The target was a cupin domain-containing protein from Deinococcus.

Target sequence: MSQYKVSQSDTTHGKDGEHHLIKGQQSSMRLWHREEPAGAKPESSNPYETLGYVTEGQMDLTVNGETITLRPGDSYCVPANAPHTYRITETLTAVEVNTPGTDK

Starting antibody Fv, numbered sequentially along each chain: VH: QVQLQESGPGLVKPSETLSVTCTVSGGSINISDYYLGWIRQPPGKGLEWIGSIYFSERTKYNPSLKSRVTISVDTSKNQFSLKLSSVTAADTAVYYCARHGYYTKPFSSGSTSYLKYHWGQGTLVTVSS VL: DIQMTQSPSTLSASVGDSVTITCRASQSIYYKVAWYQQKPGKAPKLLIYKASYLQSGVPSRFSGSGSGTEFTLTISSLQPDDFATYYCQQRYEPPYTFGQGTKLEIK

The two are predicted to dock like this:
């Protein structure tokens, strides 16, 4: 078992369904894998910055009051402490990196 | 309190179209916030997913039924409907409607994230001459 | 289509027992399984989603586990109210297929 690799099939998952991928010294990576469409979540904020990339599906992301539609090939940023929410409108797969790293 | 209630014909003749309507009460049907679906269960048998409709009125149907099934929404009546054409005795089943609602945001201080999931009570539709 | 195979088809147990129901997927569905309880004449009730998360209002004696292709529903300290039929469902890709069901009978 290598500390430099995590296979998706071996991941734990969080309460919202995110796969906990690899965690580095400064960053952590998570995967939203085939998350079903649903209504918008309540607004939240995190003490970390999230960079994401959509590989499948569609999501409306609201950050600091601005709503953007994300499709496969789009990247996005949720700054640390920024109020944000999202609504999955098509079954979504997206990879995210959090800085500093988190267990979430 | 959100409740779902199916209404259907009870009896449908072979080759005709089966139509079931789900009425939502105690809340809005607004599909931009909700994922709506149909499931059926033949008497004494297991459950079969029929299809769903969600945001932007996109639908997904069970491939085994896709050529015969239509799901539609009437937001002015707070209803969504299932139509299944060219029915046979194999389509005899209890038809259930269901709605996925959205989560309470999780917080480390005790708020919980959960999927709100509401089923109707079901309505039996029998296909017989 | 992804096939969901439940075992056993029928399970007899006494109040106070612990029971386990197994569901196997024909391909990896990661954690994308839900478990339902259905009593005669009633709609199914969601118990567990995403393999291991308990739906609001469901007693803590219900638990789920597994990932990939093998999943279990465990009911500890069986109560008379737990007498029902249980279904798994994969939520990975359409069609969202169910297992054939497990009837839990009380001795």

All structures and effects on binding were computed, not measured, and reflect how a structure prediction model judged the interface.

Step 1 combined heavy-chain Y35F and S113G with light-chain Y30K and Y53F, and was predicted to weaken binding sharply. In the starting design, light-chain Y30 in CDR-L1 rested against target Q8, H19 and H33, while light-chain Y53 in CDR-L2 hydrogen-bonded to the backbone of target H13, G14 and K15. The heavy-chain sites were marginal. The variant could not be placed reliably, leaving the responsible mutation unknown, and the starting design remained the incumbent.

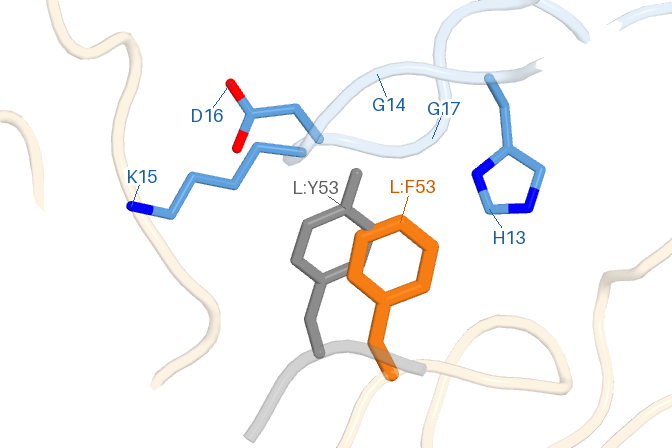
Light-chain Y53F beside target H13 to G17, with the old side chain gray, the new one orange and target residues blue. Each close-up shows one of several predicted models, with close polar atoms joined by dashes; the text goes by what most predictions agree on, which may be fewer bonds.

Step 2 made light-chain Y96R in CDR-L3. The variant was predicted to bind more weakly and was dropped. The tyrosine had grazed target E36 and T91; the arginine formed a salt bridge with E36, but heavy-chain R58 stopped resting against target E90. Since light-chain R91 already paired with E36, another positive charge may have added little.

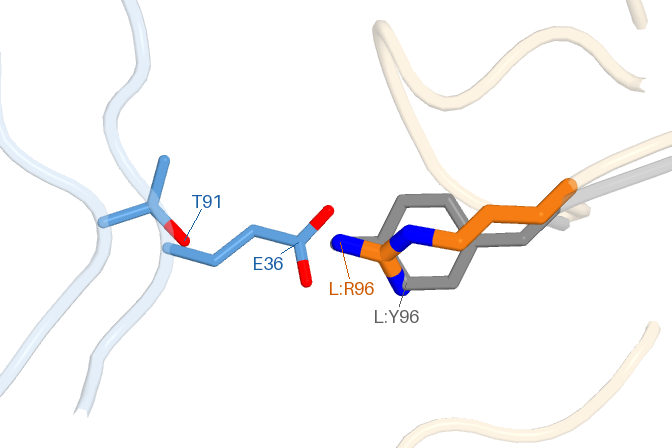
Light-chain Y96R with target E36 and T91.

In step 3, heavy-chain S32E, K105Q and P106N with light-chain R91K left predicted binding about the same, so the incumbent stayed. The light-chain lysine lost the arginine's salt bridge to target E36, and the pose shifted. Heavy-chain N106 reached target P42, E32 only brushed target R87, and Q105 made no lasting contact. Heavy-chain F55 left target R87 and T89 while heavy-chain Y35 gained a hydrogen bond to target T91, so gains and losses may have balanced.

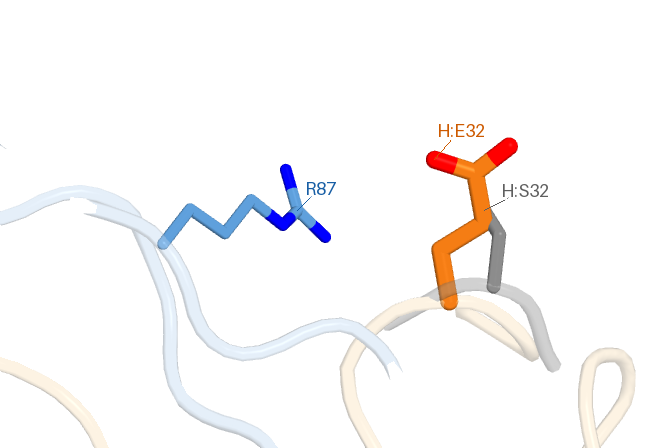
Heavy-chain S32E near target R87, with the old binder superimposed on the new pose.

Light-chain K50S, in step 4, made no appreciable difference to predicted binding and was not kept. This CDR-L2 lysine had touched target D16 and G17 and formed a salt bridge with target E35. Serine retained only the backbone hydrogen bond to target H13. New contacts, from heavy-chain S113 to target P42 and light-chain Y49 to target K15, perhaps compensated.

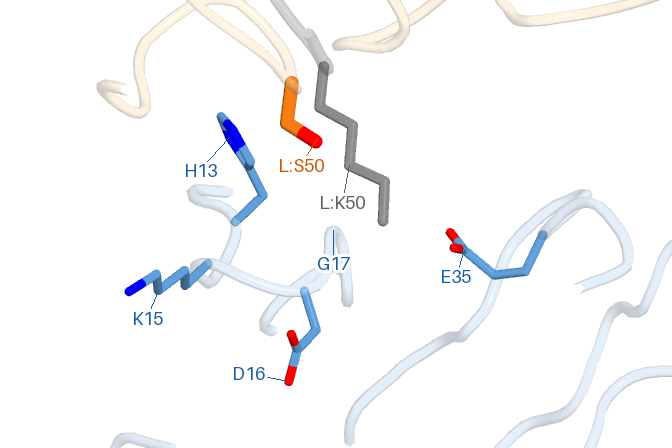
Light-chain K50S with target H13, K15, D16, G17 and E35.

Step 5 introduced heavy-chain H100R, Y102Q and T104F, all in CDR-H3, and predicted binding again held level. The arginine formed a salt bridge with target E36, which histidine had only skimmed. The glutamine kept contact with target A38 and gained a backbone hydrogen bond to target G39, while the phenylalanine lay against target K41 and P42. Heavy-chain F55 lost target R87, however, and the incumbent was retained.

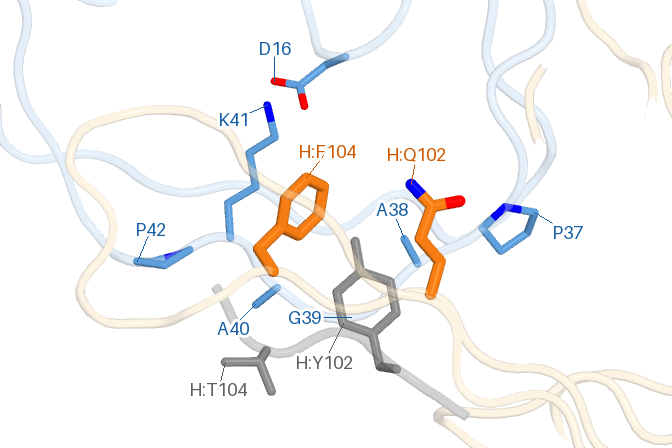
Heavy-chain Y102Q and T104F near target D16 and P37 to P42, with the old binder overlaid on the new pose.

Step 6, heavy-chain S32R, D33S, Y54R and R58H, was predicted to diminish binding and was discarded. Heavy-chain position 33 lost its backbone hydrogen bond to target G39, and the shorter, largely neutral histidine lost the salt bridge to target E90. Heavy-chain R54 still touched target P37 and bonded to the backbone of target T89, but heavy-chain R32 found no partner and F55 lost its contacts. Adding arginines near target R87 while removing an acid may have been electrostatically unfavorable.

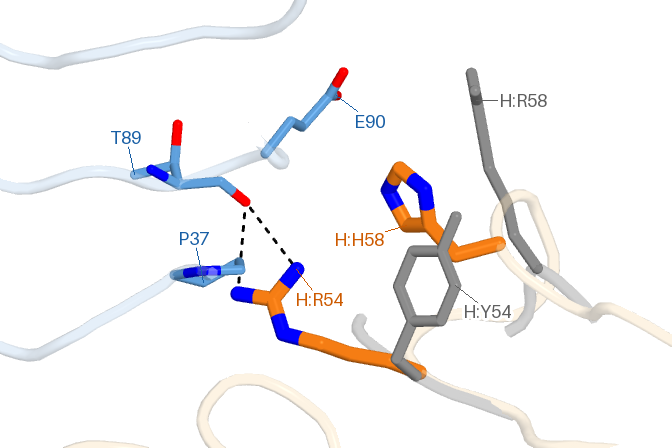
Heavy-chain Y54R and R58H with target P37, T89 and E90, the old binder superimposed on the new pose.

Step 7 joined heavy-chain Y54F and Y103S to light-chain K32P, giving a variant predicted to bind far more weakly. Heavy-chain Y54 had lain against target P37 and E90, whereas Y103 had no regular partner. Light-chain K32 had hydrogen-bonded to the backbone of target H33 and R34 and paired with target E35. Proline can do neither and constrains a loop, making it a plausible culprit, though no dependable pose emerged to check this. The incumbent stood.

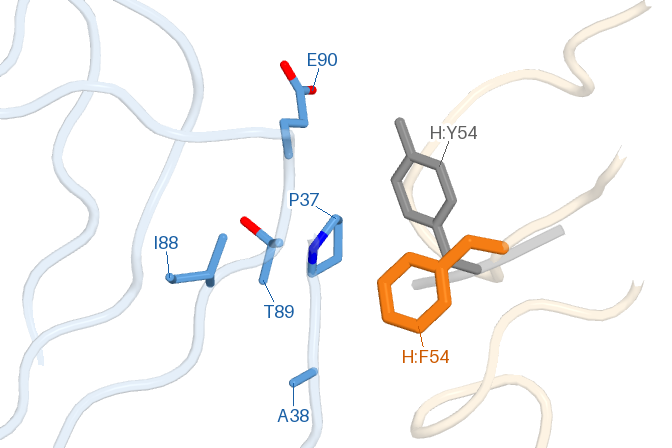
Heavy-chain Y54F with target P37, A38, I88, T89 and E90.

The lone mutation of step 8, heavy-chain T104M, was predicted to weaken binding and was set aside. Threonine had made only glancing contact with target P42, and the variant's placement was uncertain. The contacts did not explain the loss, and bulk alone seemed an unlikely cause, since step 5 had accommodated phenylalanine here.

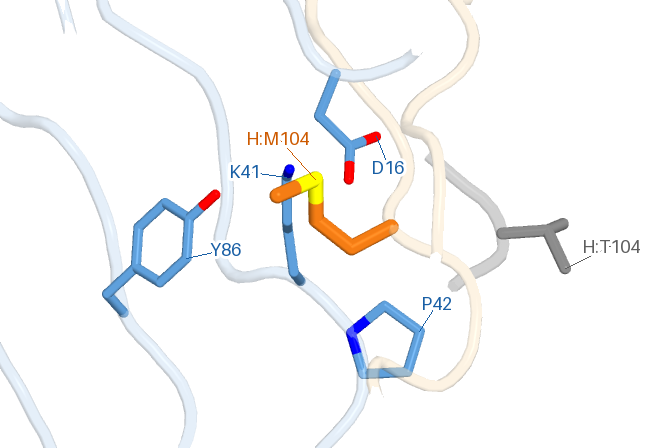
Heavy-chain T104M near target D16, K41, P42 and Y86, with the variant laid over the earlier pose.

Step 9 tested heavy-chain T112V in CDR-H3; it was predicted to diminish binding and was not adopted. Threonine had brushed target K15, and valine, similar in shape but lacking the hydroxyl, brushed K15 and D16. Farther away, heavy-chain F55 lost target R87 and T89, although step 3 had tolerated that loss. The cause remained unclear.

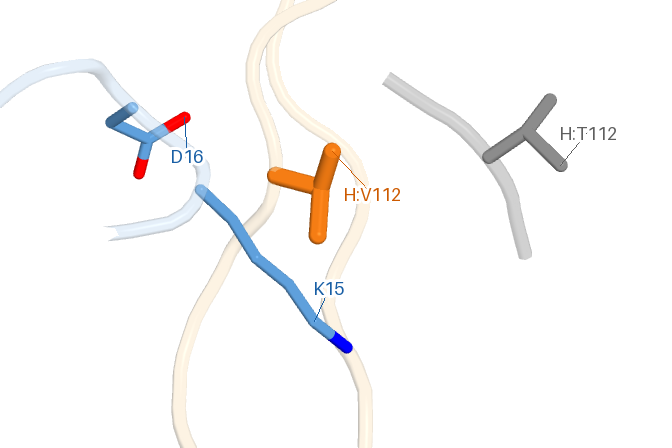
Heavy-chain T112V beside target K15 and D16, with the old binder overlaid on the new pose.

In step 10, heavy-chain Y35L and H100K with light-chain Y31F were predicted to strengthen binding, and this variant became the incumbent. The leucine settled against target P37, a nonpolar partner the tyrosine had only grazed. The lysine formed a salt bridge with target E36 and touched target A38. Light-chain F31 stayed against target H13 and H19 but gave up hydrogen bonds to target G17 and E35, which therefore appeared dispensable. No mutation could be credited alone, especially as a similar salt bridge in step 5 had brought no net gain.

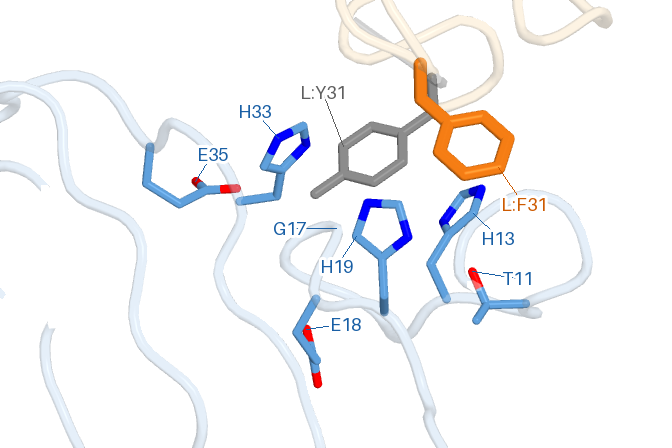
Light-chain Y31F with target T11, H13, G17, E18, H19, H33 and E35.

Step 11 brought heavy-chain K100Y and Y117Q together with light-chain Y53P, with little predicted change, and was not carried forward. The new salt bridge and the faint contact of heavy-chain Y117, both to target E36, disappeared. The proline surrendered the tyrosine's hold on target H13 to K15, merely skimming K15. Light-chain Y30 regained contact with target H19, but the contacts did not explain why so much loss was tolerated.

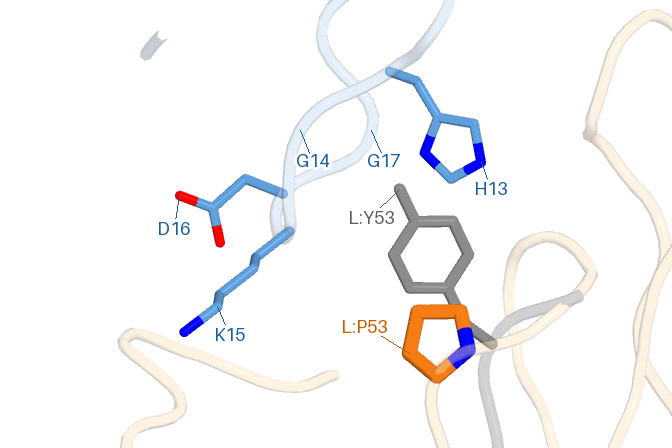
Light-chain Y53P beside target H13 to G17.

Light-chain Y30F, in step 12, was predicted to boost binding and joined the incumbent. The tyrosine had touched target Q8 and H33; phenylalanine kept these and also reached target S9 and H19. With only a hydroxyl removed, the inference was that a plain aromatic ring fitted more snugly by the histidines, without the cost of stripping water from a polar group.

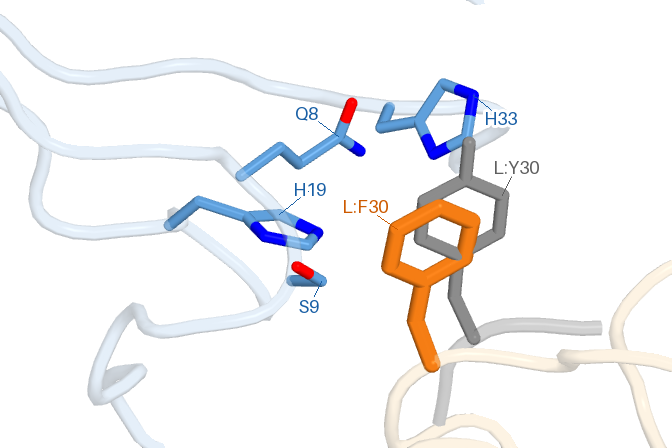
Light-chain Y30F with target Q8, S9, H19 and H33.

Step 13 comprised heavy-chain L35Y and R58K with light-chain F31Y and Y92S. It was predicted to weaken binding greatly, and the incumbent was unchanged. Besides reversing the step 10 mutations at heavy-chain 35 and light-chain 31, it replaced the arginine paired with target E90 and removed a CDR-L3 ring that had lain against target H33 and R34. Serine could hardly cover that surface, but without a trustworthy pose the blame could not be assigned.

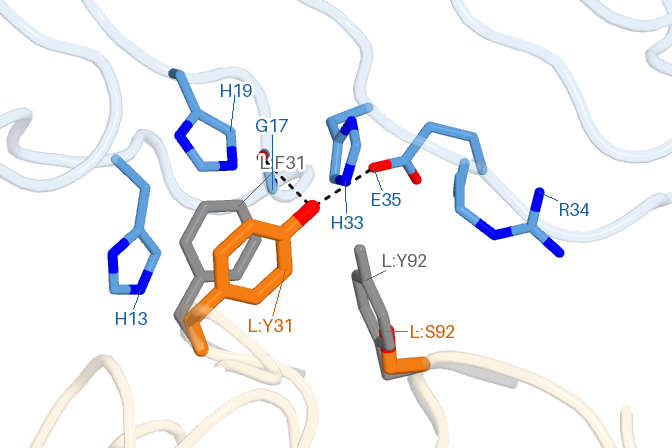
Light-chain F31Y and Y92S with target H13, G17, H19, H33, R34 and E35.

With heavy-chain S32L, T104A and S108D, the step 14 variant was predicted to bind more weakly and was dropped. Heavy-chain S32 in CDR-H1 had by then acquired a backbone hydrogen bond to target R87, which leucine lost, perhaps by shifting the loop. The alanine touched target P42, and the aspartate, like the serine it replaced, had no consistent partner. The hydrogen bond from heavy-chain K60 to target T91 also vanished.

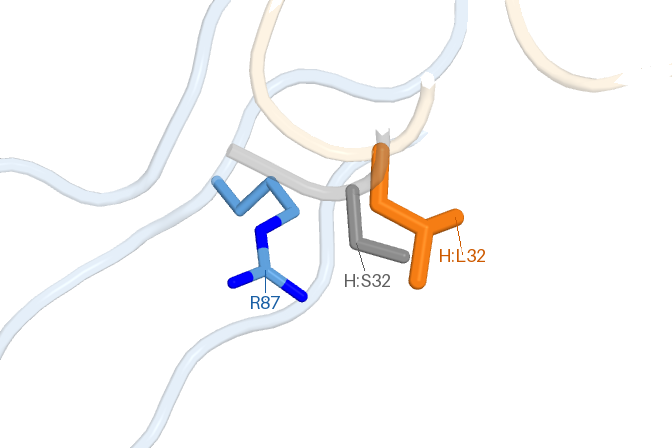
Heavy-chain S32L beside target R87.

Step 15, heavy-chain L35T and Y54N with light-chain K32R, was predicted to diminish binding severely and was not kept. No reliable pose was found. The heavy-chain mutations put small polar groups near target P37, removing a ring that had covered it and target T89. The light-chain arginine preserved charge, but its broader tip may not have reproduced lysine's bonds to target H33, R34 and E35.

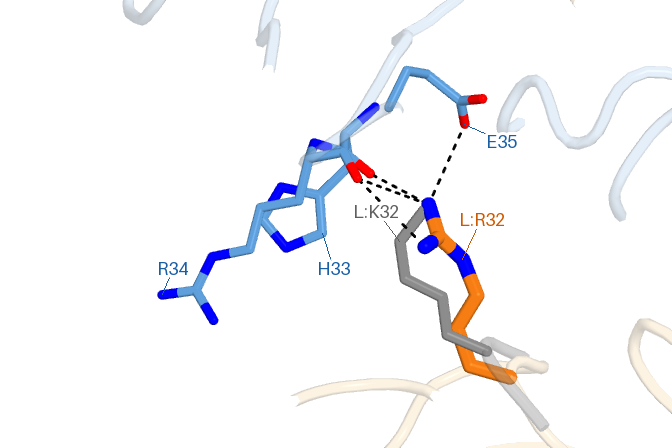
Light-chain K32R with target H33, R34 and E35.

Step 16 combined heavy-chain D33N, Y54F and K105F with light-chain E93Y. These were predicted to strengthen binding and entered the incumbent. Heavy-chain F54 in CDR-H2 spread across target P37, A38, G39 and R87, a largely nonpolar surface that plausibly suited it. Heavy-chain N33 gave up the aspartate's salt bridge to target R87, light-chain Y93 traded a salt bridge with target R34 for close contact, and heavy-chain F105 made no stable contact. Credit belonged to the set, but the presence of Y54F here suggested that it had not by itself caused the loss in step 7.

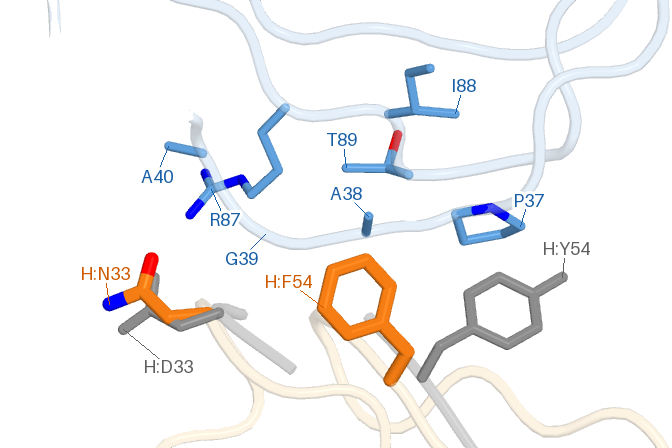
Heavy-chain Y54F and D33N with target P37 to A40 and R87 to T89.

The step 16 design was the best overall, with a confidently modelled interface, and was predicted to bind far more tightly than the start. It carried heavy-chain D33N, Y35L, Y54F, H100K and K105F, and light-chain Y30F, Y31F and E93Y.

Its sequence was: VH: QVQLQESGPGLVKPSETLSVTCTVSGGSINISNYLLGWIRQPPGKGLEWIGSIFFSERTKYNPSLKSRVTISVDTSKNQFSLKLSSVTAADTAVYYCARKGYYTFPFSSGSTSYLKYHWGQGTLVTVSS VL: DIQMTQSPSTLSASVGDSVTITCRASQSIFFKVAWYQQKPGKAPKLLIYKASYLQSGVPSRFSGSGSGTEFTLTISSLQPDDFATYYCQQRYYPPYTFGQGTKLEIK

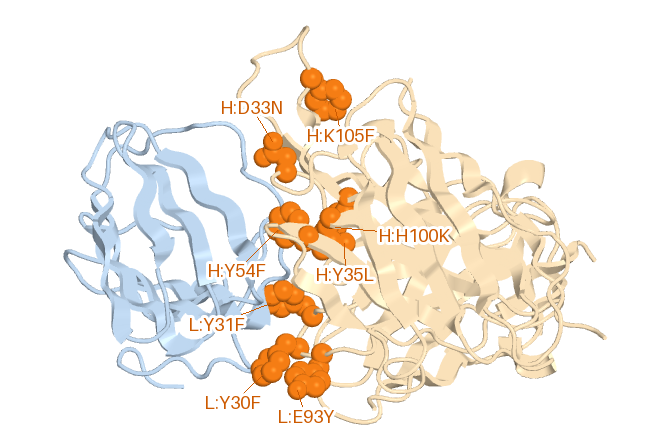
The whole final complex, with the target pale blue, the binder pale orange and side chains that differ from the start as orange spheres.

For this target, the predictions favored aromatic and nonpolar side chains around a few charged contacts. Phenylalanines at light-chain 30 and 31 covered target H13, H19 and H33, with F30 the only gain traced to a single mutation. Tyrosines at light-chain 92 and 93 lay against target R34. Heavy-chain L35 and F54 covered target P37, and heavy-chain F55 met target R87 and T89. Positive side chains complemented the target's acids: light-chain K32 at E35, heavy-chain R58 at E90, and heavy-chain K100 and light-chain R91 at E36. The bridges from those last two, and from light-chain K50, could be lost with little predicted cost in the variants tried.

The predictions disfavored arginine at light-chain 96, methionine at heavy-chain 104 and valine at heavy-chain 112. They also argued against replacing light-chain K32 or heavy-chain R58, or losing the rings at light-chain 30 and 92 and heavy-chain 54, although that evidence came only from combined mutations.